# Shaping a nanobody against a Methylotuvimicrobium protein

A phenylalanine on a helix marks the site studied here, alongside neighbouring strands and loops. The target is the dinitrogenase iron-molybdenum cofactor biosynthesis domain-containing protein of Methylotuvimicrobium alcaliphilum, and the binder is a 118-residue nanobody. All structures and binding effects below are predicted by a model, not observed in experiments.

Target sequence: MTMKIAVASQNRKEVTGHTGRCRKFWIYRVEHESVTGKEILELTKEQSFHETSRLEPTPLDDINVLICGGIGDGLARRLAEKNIKVLVTKMIEPDLAIEAFLKGTLKTEPIEHHEHKH

Starting nanobody: QVQLVEYGGGSVQAGGYLRLSCVASGSISDIYYMGWYRQAPGKERELVASIYFDIITLYADSVKGRFTISRDNAKNTVYLQMNSLKPEDTAVYYCAARGLNGDGIIYWGQGTQVTVSS

Backbone model:
């Protein structure tokens, strides 16, 4: 089984701090504790989490882990219902965040209530 | 400081089964990864199966379809169900664990012998 890890990265260079509006995600494939693939996934505006309901399928539904710089509580619950583990980090570079995750050195932050929706 | 103790090793005929368990104790609050490794005489230690966050399982190709890893977070215990055992599965089996937010240290158990006779 291959593990898929998404990193929210709107500018393709840095981990994005607001996942709900993010449309670009690095998708890392992990086999045998190492990265075996990396590709960019770009959502259309209509496919973004901001524009979709929790019941709608998304291109990200098959990932196992999402790493981001920030996420709202409502979206975090939506992803948890799909068995997607969310990790919030202050790390800047996506490749380094993945490396740190695999090595057990990734520093994570609590999911905080920055904004109440619903 | 995590201590791991393996149980369930022994001798079995080819085609048989064994269930290994590994109990973690100590400072275990951030363990996100547990895995089973094995080492046969004269060979390097190799990954057999791993589990992330009690839901994401990965297997070596040599054991897929025969071995199943699972985790009981309430008991901080990881299991390896080994079915359809072959003489090639003979090895010392080691439990490993790694914490998130850590310094990258892998904790190892002492190992348990599994012997599969023709």
């Amino acid at each position: 089984m291959t593990m898929k890890i998404a990193v929210a990265s709107q500018n393709r260079k840095e981990v994005t701090g607001h996942t709900g509006r993010c449309r670009k995600f690095w998708i890392y494939r992990v086999e045998h504790e190492s990265v075996t693939g990396k590709e960019i996934l770009e959502l259309t505006k209509e496919q973004s989490f901001h524009e979709t309901s929790r019941l709608e399928p998304t291109p990200l539904d098959d990932i196992n882990v999402l790493i981001c710089g920030g996420i709202g509580d409502g979206l975090a619950r939506r992803l948890a219902e799909k068995n997607i583990k969310v990790l919030v980090t202050k790390m800047i570079e996506p490749d380094l965040a993945i490396e740190a995750f695999l090595k057990g050195t990734l520093k994570t932050e609590p999911i905080e209530h920055h904004e109440h929706k619903h | 400081q995590v201590q791991l103790v393996e149980y369930g090793g022994g001798s079995v005929q080819a085609g048989g089964y064994l269930r290994l368990s590994c109990v973690a104790s100590g400072s275990i609050s951030d363990i996100y990864y547990m895995g089973w490794y094995r080492q046969a005489p004269g060979k390097e230690r190799e990954l057999v199966a791993s589990i992330y966050f009690d839901i994401i399982t990965l297997y070596a190709d040599s054991v897929k379809g025969r071995f199943t890893i699972s985790r009981d977070n309430a008991k901080n215990t990881v299991y390896l169900q080994m079915n359809s055992l072959k003489p090639e599965d003979t090895a010392v089996y080691y439990c490993a664990a790694r914490g998130l937010n850590g310094d990258g240290i892998i904790y190892w158990g002492q190992g348990t012998q599994v012997t599969v006779s023709s």

Numbering is sequential along each chain rather than by an antibody scheme, and residues belong to the nanobody unless marked as the target's. Each candidate is built from and compared with the reference, the best design so far.

## Tyrosine 33 to phenylalanine, methionine 34 to asparagine

In CDR1, Tyr33 hydrogen-bonds to target Glu33, while Met34 has no lasting target contact. What do these mutations do?

Prediction: The candidate outperforms the start in silico and becomes the reference. Neither new residue holds a target contact, so the hydrogen bond appears dispensable, though the gain is unexplained.

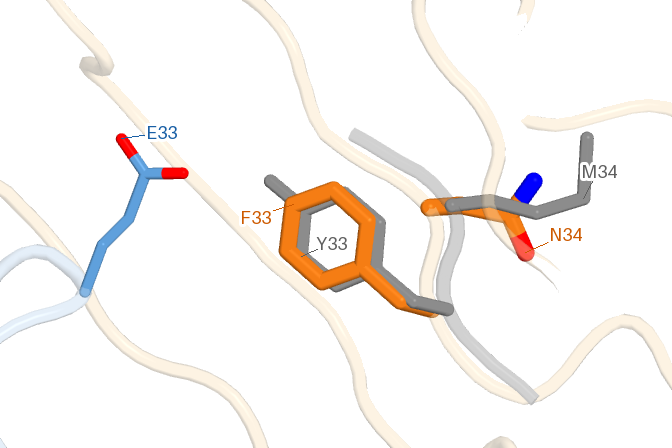
Tyrosine 33 to phenylalanine and methionine 34 to asparagine, with old side chains gray, new ones orange and target Glu33 blue. In every panel, a dashed line is a polar contact in that particular model; the description keeps to bonds found in a majority of the models.

## Aspartate 30 to asparagine, glycine 99 to asparagine

Asp30 in CDR1 makes no stable target contact, and Gly99 in CDR3 grazes target Gly104. How do two asparagines fare?

Prediction: Predicted affinity is higher, and both mutations are kept. Their own contacts are unchanged, but framework Leu47 gains packing against target His32 and Arg98 loses it against target Gly104. No clear cause emerges.

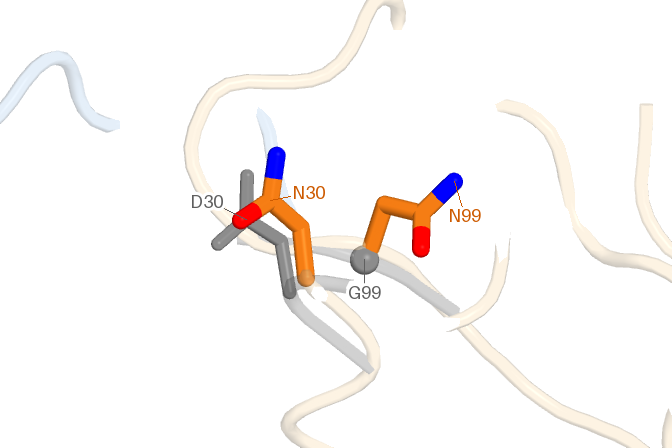
Glycine 99 to asparagine and aspartate 30 to asparagine, with no target residue near enough to draw.

## Leucine 58 to valine, leucine 100 to tyrosine

Leu58 in CDR2 rests against target Met1, Thr2 and Met3. Leu100 in CDR3 skims target Leu87, Gly104, Leu106 and Thr108. What follows from shrinking one and enlarging the other?

Prediction: By the model, this candidate is far less likely to bind, and the reference stands. No reliable pose emerges. Valine may reach too little, or tyrosine may crowd its neighbours.

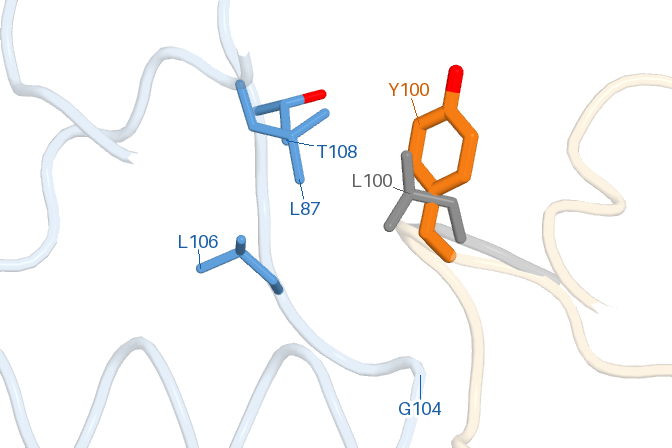
Leucine 100 to tyrosine beside target Leu87, Gly104, Leu106 and Thr108.

## Arginine 98 to tryptophan, leucine 100 to methionine

Arg98 in CDR3 forms a salt bridge with target Glu33 and lies against target Lys103, hydrogen-bonding to its backbone. Leu100 makes only glancing contacts. How do the replacements compare?

Prediction: The candidate underperforms badly in silico and is dropped. The model cannot place it with confidence; losing arginine's charge and flexible reach is a plausible cause.

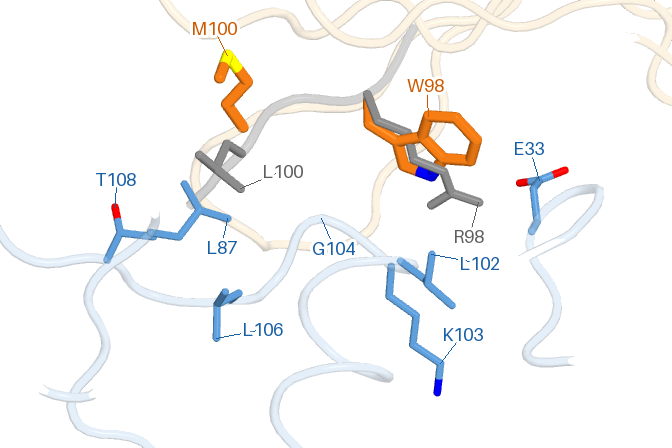
Arginine 98 to tryptophan and leucine 100 to methionine, overlaid on the reference pose near target Glu33, Leu87 and Lys103.

## Aspartate 103 to asparagine, glycine 104 to serine

Both CDR3 residues brush target Thr105, and Gly104 also brushes target Lys103. What comes of removing a charge and adding a small side chain?

Prediction: Predicted affinity is lower, so neither mutation stays. The light contacts persist and Asn103 also grazes target Gly104, but Gly102 loses its backbone hydrogen bond to target Lys107, suggesting a disturbed loop.

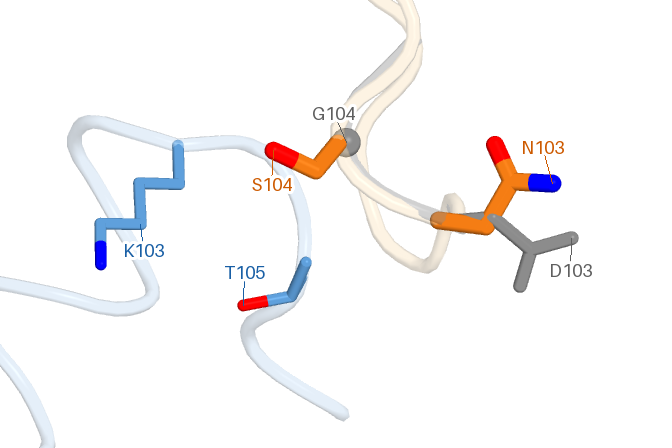
Glycine 104 to serine and aspartate 103 to asparagine, with target Lys103 and Thr105.

## Isoleucine 55 to threonine, isoleucine 105 to threonine

Ile55 in CDR2 just reaches target Asn83, and Ile105 in CDR3 has no regular target partner. Does making them polar matter?

Prediction: The model rates this candidate more likely to bind, and it becomes the reference. Neither threonine steadily touches the target, so contacts do not explain the gain. Polar side chains may simply suit these peripheral positions.

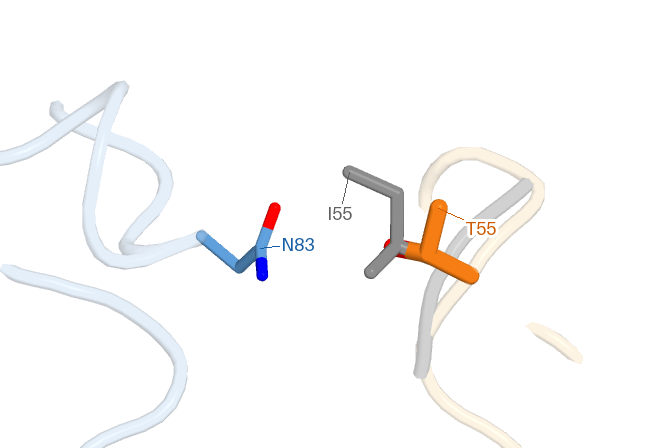
Isoleucine 55 to threonine near target Asn83.

## Tyrosine 59 to asparagine, arginine 98 to tryptophan

Tyr59 in CDR2 grazes target His32, while Arg98 lies against target Lys103 and bonds to its backbone. What does this pairing do?

Prediction: Predicted affinity is much lower, and the reference holds. Asn59 brushes target His32 and Glu33, and Trp98 meets target Gly104. The pose shifts, costing Tyr32 its hydrogen bonds to target Phe101 and Gly104. Suspicion falls on Trp98, now shared by two weak candidates, though never tested alone.

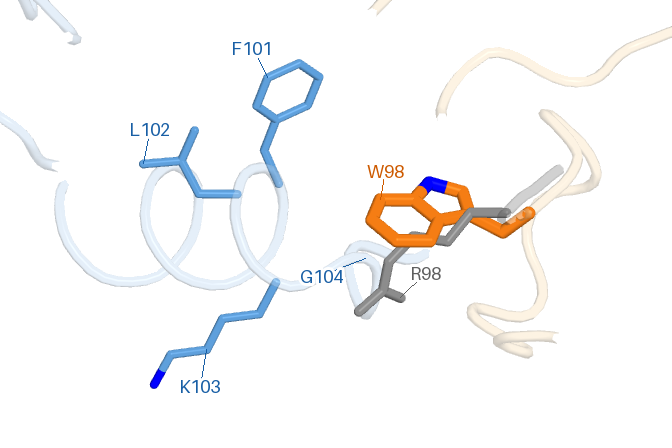
Arginine 98 to tryptophan, with the designs superimposed beside target Phe101 through Gly104.

## Tyrosine 32 to leucine, tyrosine 52 to glutamine

Tyr32 in CDR1 presses on target Phe101 and Gly104 and hydrogen-bonds to the target backbone there and at Leu102. Tyr52 in CDR2 contacts target Met3 and Phe101. What happens without the rings?

Prediction: Binding is far less likely by the model, which finds no dependable pose, and the candidate is discarded. Lost aromatic packing around target Phe101 is a likely reason.

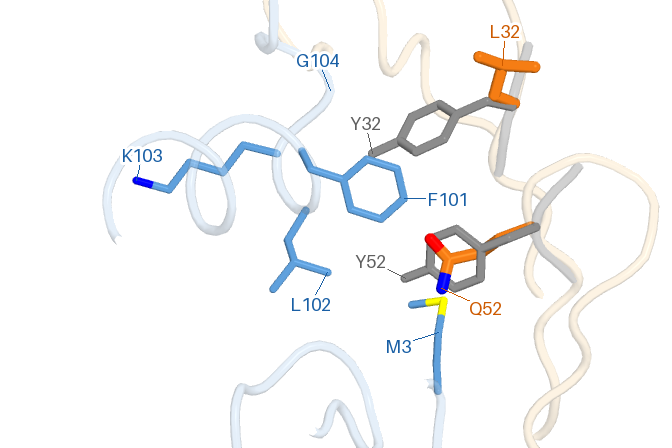
Tyrosine 52 to glutamine and tyrosine 32 to leucine, overlaid on the reference pose near target Met3, Phe101 and Gly104.

## Phenylalanine 53 to tyrosine, isoleucine 56 to leucine

In CDR2, Phe53 nestles against target Lys85, Leu87 and Phe101, and Ile56 against target Met3 and Asn64. What do an added hydroxyl and a moved branch change?

Prediction: The candidate falls far below the reference in silico and is set aside. Leu56 keeps the same partners, but Tyr53 loses target Leu87, and CDR3 loses its hydrogen bonds to target Lys107. The hydroxyl may fit poorly in this largely nonpolar patch.

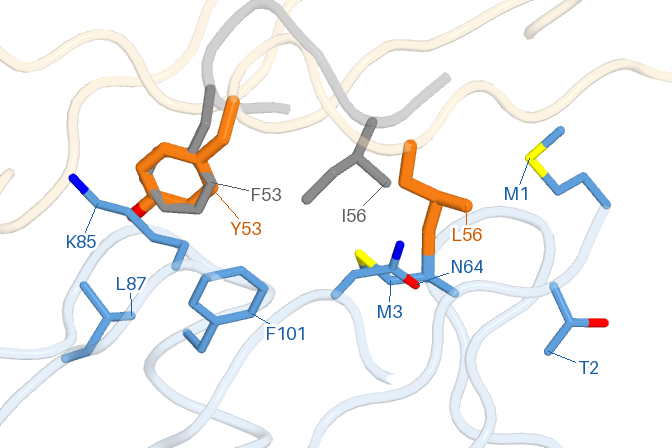
Phenylalanine 53 to tyrosine and isoleucine 56 to leucine, with target Met3, Asn64, Lys85, Leu87 and Phe101.

## Tyrosine 32 to phenylalanine, glycine 102 to serine

Tyr32 bonds to the target backbone at Phe101, Leu102 and Gly104. In CDR3, the Gly102 backbone bonds to target Gly104 and Lys107. What if one loses a hydroxyl and the other gains one?

Prediction: Predicted affinity is about the same, and the reference is retained. Phe32 loses the hydrogen bonds but still packs against target Phe101 and Gly104, suggesting that the ring matters most. Ser102 may compensate by adding a bond to target Gly104, although it loses target Lys107 and Asn101 loses its bond to target Leu106.

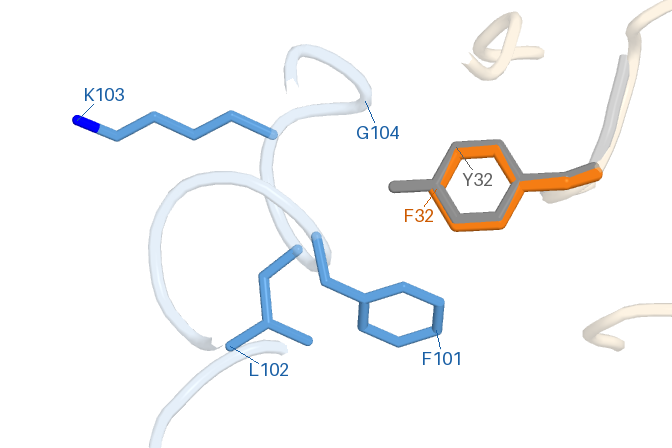
Tyrosine 32 to phenylalanine beside target Phe101 through Gly104.

## Tyrosine 32 to isoleucine, glycine 102 to alanine

The Tyr32 ring covers target Phe101 and Gly104, while Gly102 bonds to target Gly104 and Lys107. How do aliphatic replacements fare?

Prediction: They underperform by a wide margin in silico and are not kept. Ile32 only grazes target Phe101, and Ala102 keeps just the bond to target Gly104. The contrast with phenylalanine argues for a ring at position 32, though alanine may contribute.

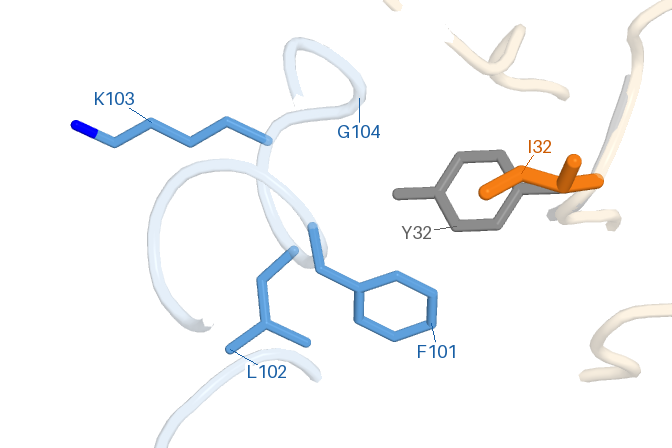
Tyrosine 32 to isoleucine beside target Phe101 through Gly104.

## Tyrosine 52 to tryptophan, phenylalanine 53 to tyrosine

Both rings touch target Phe101, with Tyr52 also on target Met3 and Phe53 on target Lys85 and Leu87. What do larger aromatics bring?

Prediction: Predicted affinity is far lower, leaving the reference in place. Trp52 adds target Leu102, while Tyr53 leaves the strand residues and bonds to the target backbone around Phe101. The pose shifts and Tyr32 loses its hold on target Phe101, so the new contacts seem to displace more useful ones.

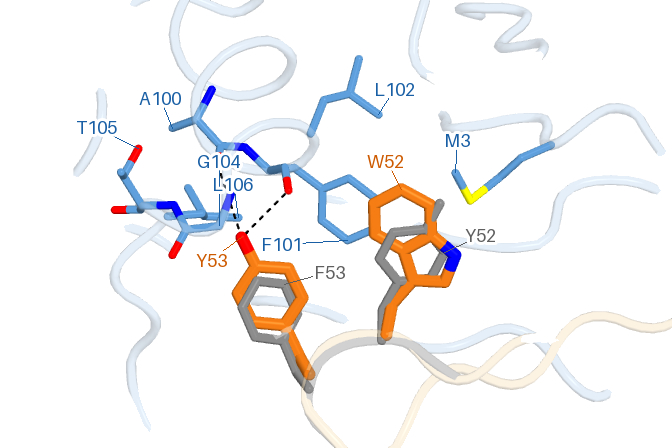
Phenylalanine 53 to tyrosine and tyrosine 52 to tryptophan, with the designs superimposed near target Met3, Phe101 and Gly104.

## Tyrosine 52 to lysine, asparagine 101 to tyrosine

Tyr52 sits on target Met3 and Phe101. Asn101 in CDR3 hydrogen-bonds to target Gly104, Leu106, Lys107 and Thr108. How does the model respond?

Prediction: It finds the candidate much less likely to bind, with no trustworthy pose, and both mutations are dropped. Lysine probably suits the nonpolar patch poorly, and tyrosine may disrupt asparagine's hydrogen-bond network.

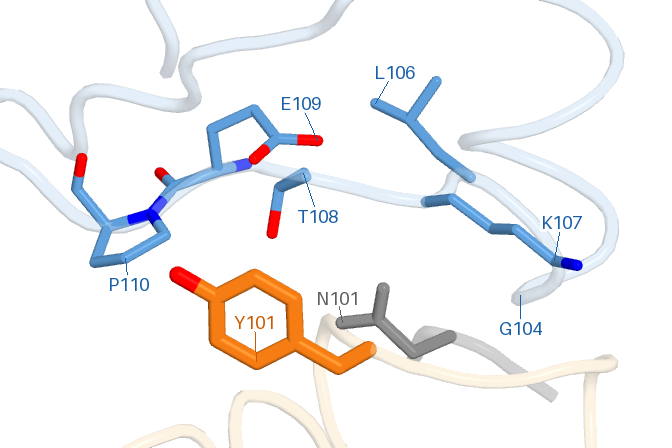
Asparagine 101 to tyrosine near target Gly104 and Leu106 through Pro110.

## Asparagine 99 to arginine, glycine 104 to leucine

Asn99 skims target Gly104, and the nanobody's own Gly104 skims target Lys103 and Thr105. What does extra bulk do?

Prediction: Predicted affinity drops sharply, so the reference stays. Arg99 remains a glancing contact and Leu104 packs against target Thr105, but CDR3 loses backbone bonds to target Leu106 and Lys107. As with serine, a side chain at position 104 may distort the loop.

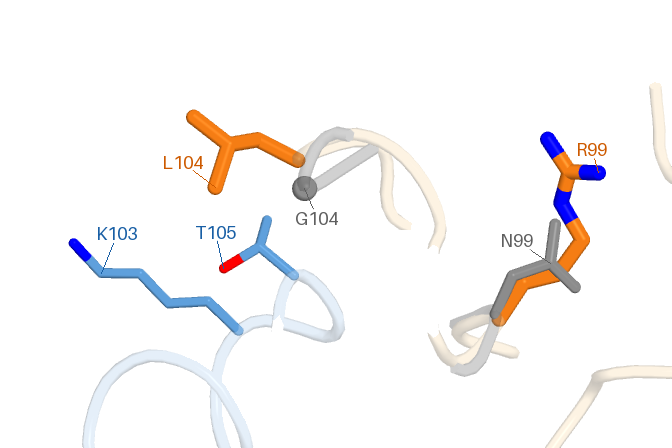
Glycine 104 to leucine and asparagine 99 to arginine, with target Lys103 and Thr105.

## Arginine 98 to aspartate, glycine 104 to glutamate

Arg98 bonds to the backbone of target Lys103, and Gly104 lightly touches that lysine and target Thr105. What is the effect of two acidic side chains?

Prediction: The candidate underperforms heavily in silico and is rejected. It docks differently, with Asp98 forming a salt bridge to target Lys85 and Glu104 meeting target Glu109 through Ile111. The added negative charge may be incompatible with the original arrangement.

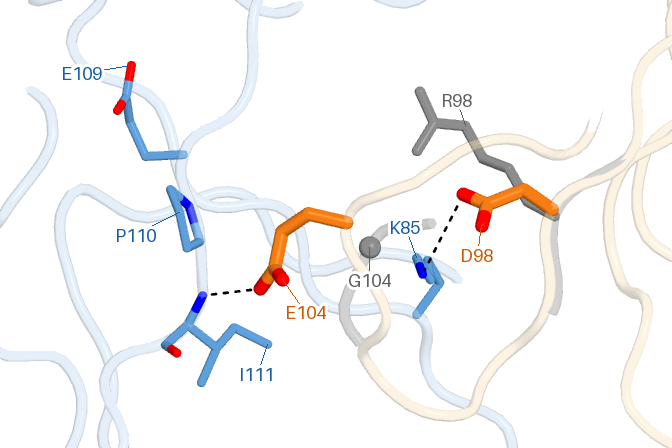
Glycine 104 to glutamate and arginine 98 to aspartate, with the designs superimposed near target Lys85 and Glu109 through Ile111.

## Leucine 58 to asparagine, asparagine 99 to histidine

Leu58 leans on target Thr2 and Met3, while Asn99 grazes target Gly104. How do an amide and an imidazole compare?

Prediction: This candidate is less likely to bind, by the model, and is not adopted. His99 still only grazes the target, while Asn58 trades packing for a hydrogen bond to the backbone of target Met1. Like the valine candidate, this suggests that leucine's nonpolar reach is useful.

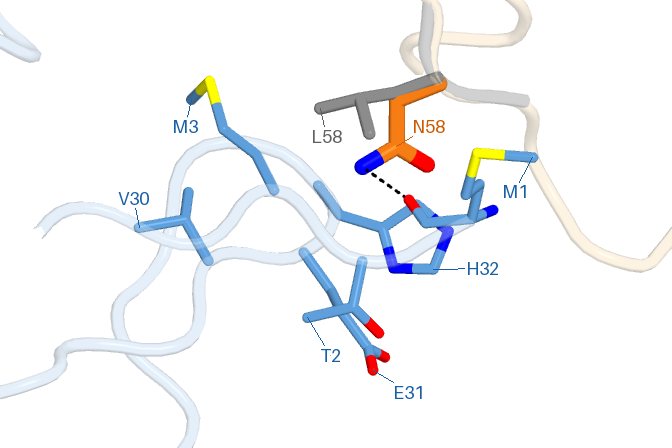
Leucine 58 to asparagine near target Met1 through Met3 and Val30 through His32.

## The best design and what the target wants

The final reference carries Asn30, Phe33, Asn34, Thr55, Asn99 and Thr105. Its predicted affinity is far higher than the start's, and its interface is modelled with confidence.

Final nanobody: QVQLVEYGGGSVQAGGYLRLSCVASGSISNIYFNGWYRQAPGKERELVASIYFDTITLYADSVKGRFTISRDNAKNTVYLQMNSLKPEDTAVYYCAARNLNGDGTIYWGQGTQVTVSS

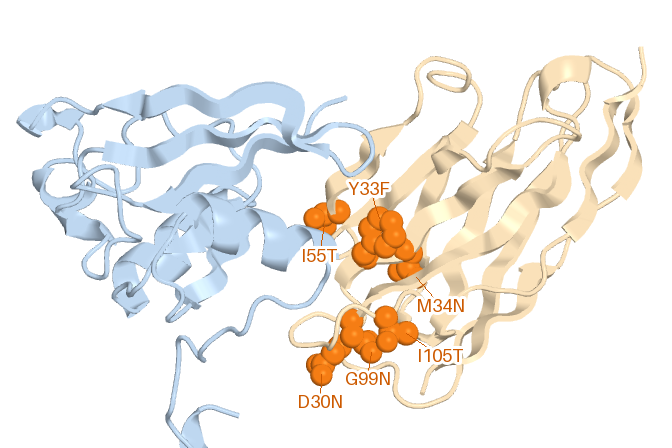
The whole final complex, with the target pale blue, the nanobody pale orange and side chains that differ from the start as orange spheres.

The gains come from peripheral positions, and because all mutations come in pairs, individual roles remain inferences.

Around target Phe101, the predictions favor closely fitted aromatics: tyrosine or phenylalanine at 32, tyrosine at 52 and phenylalanine at 53. Nonpolar Ile56 and Leu58 cover target Met3, while the untested framework residues Tyr37 and Leu47 meet target Glu33. In CDR3, the predictions favor Arg98 against target Lys103, Asn101 bonding along the target's loop, glycine or serine at 102, and glycine at 104.

They disfavor removing the aromatic rings, enlarging those at 52 and 53, shortening Leu58, replacing Arg98 or Asn101, and adding a side chain at 104. In these models, new contacts do not pay off when they shift the pose.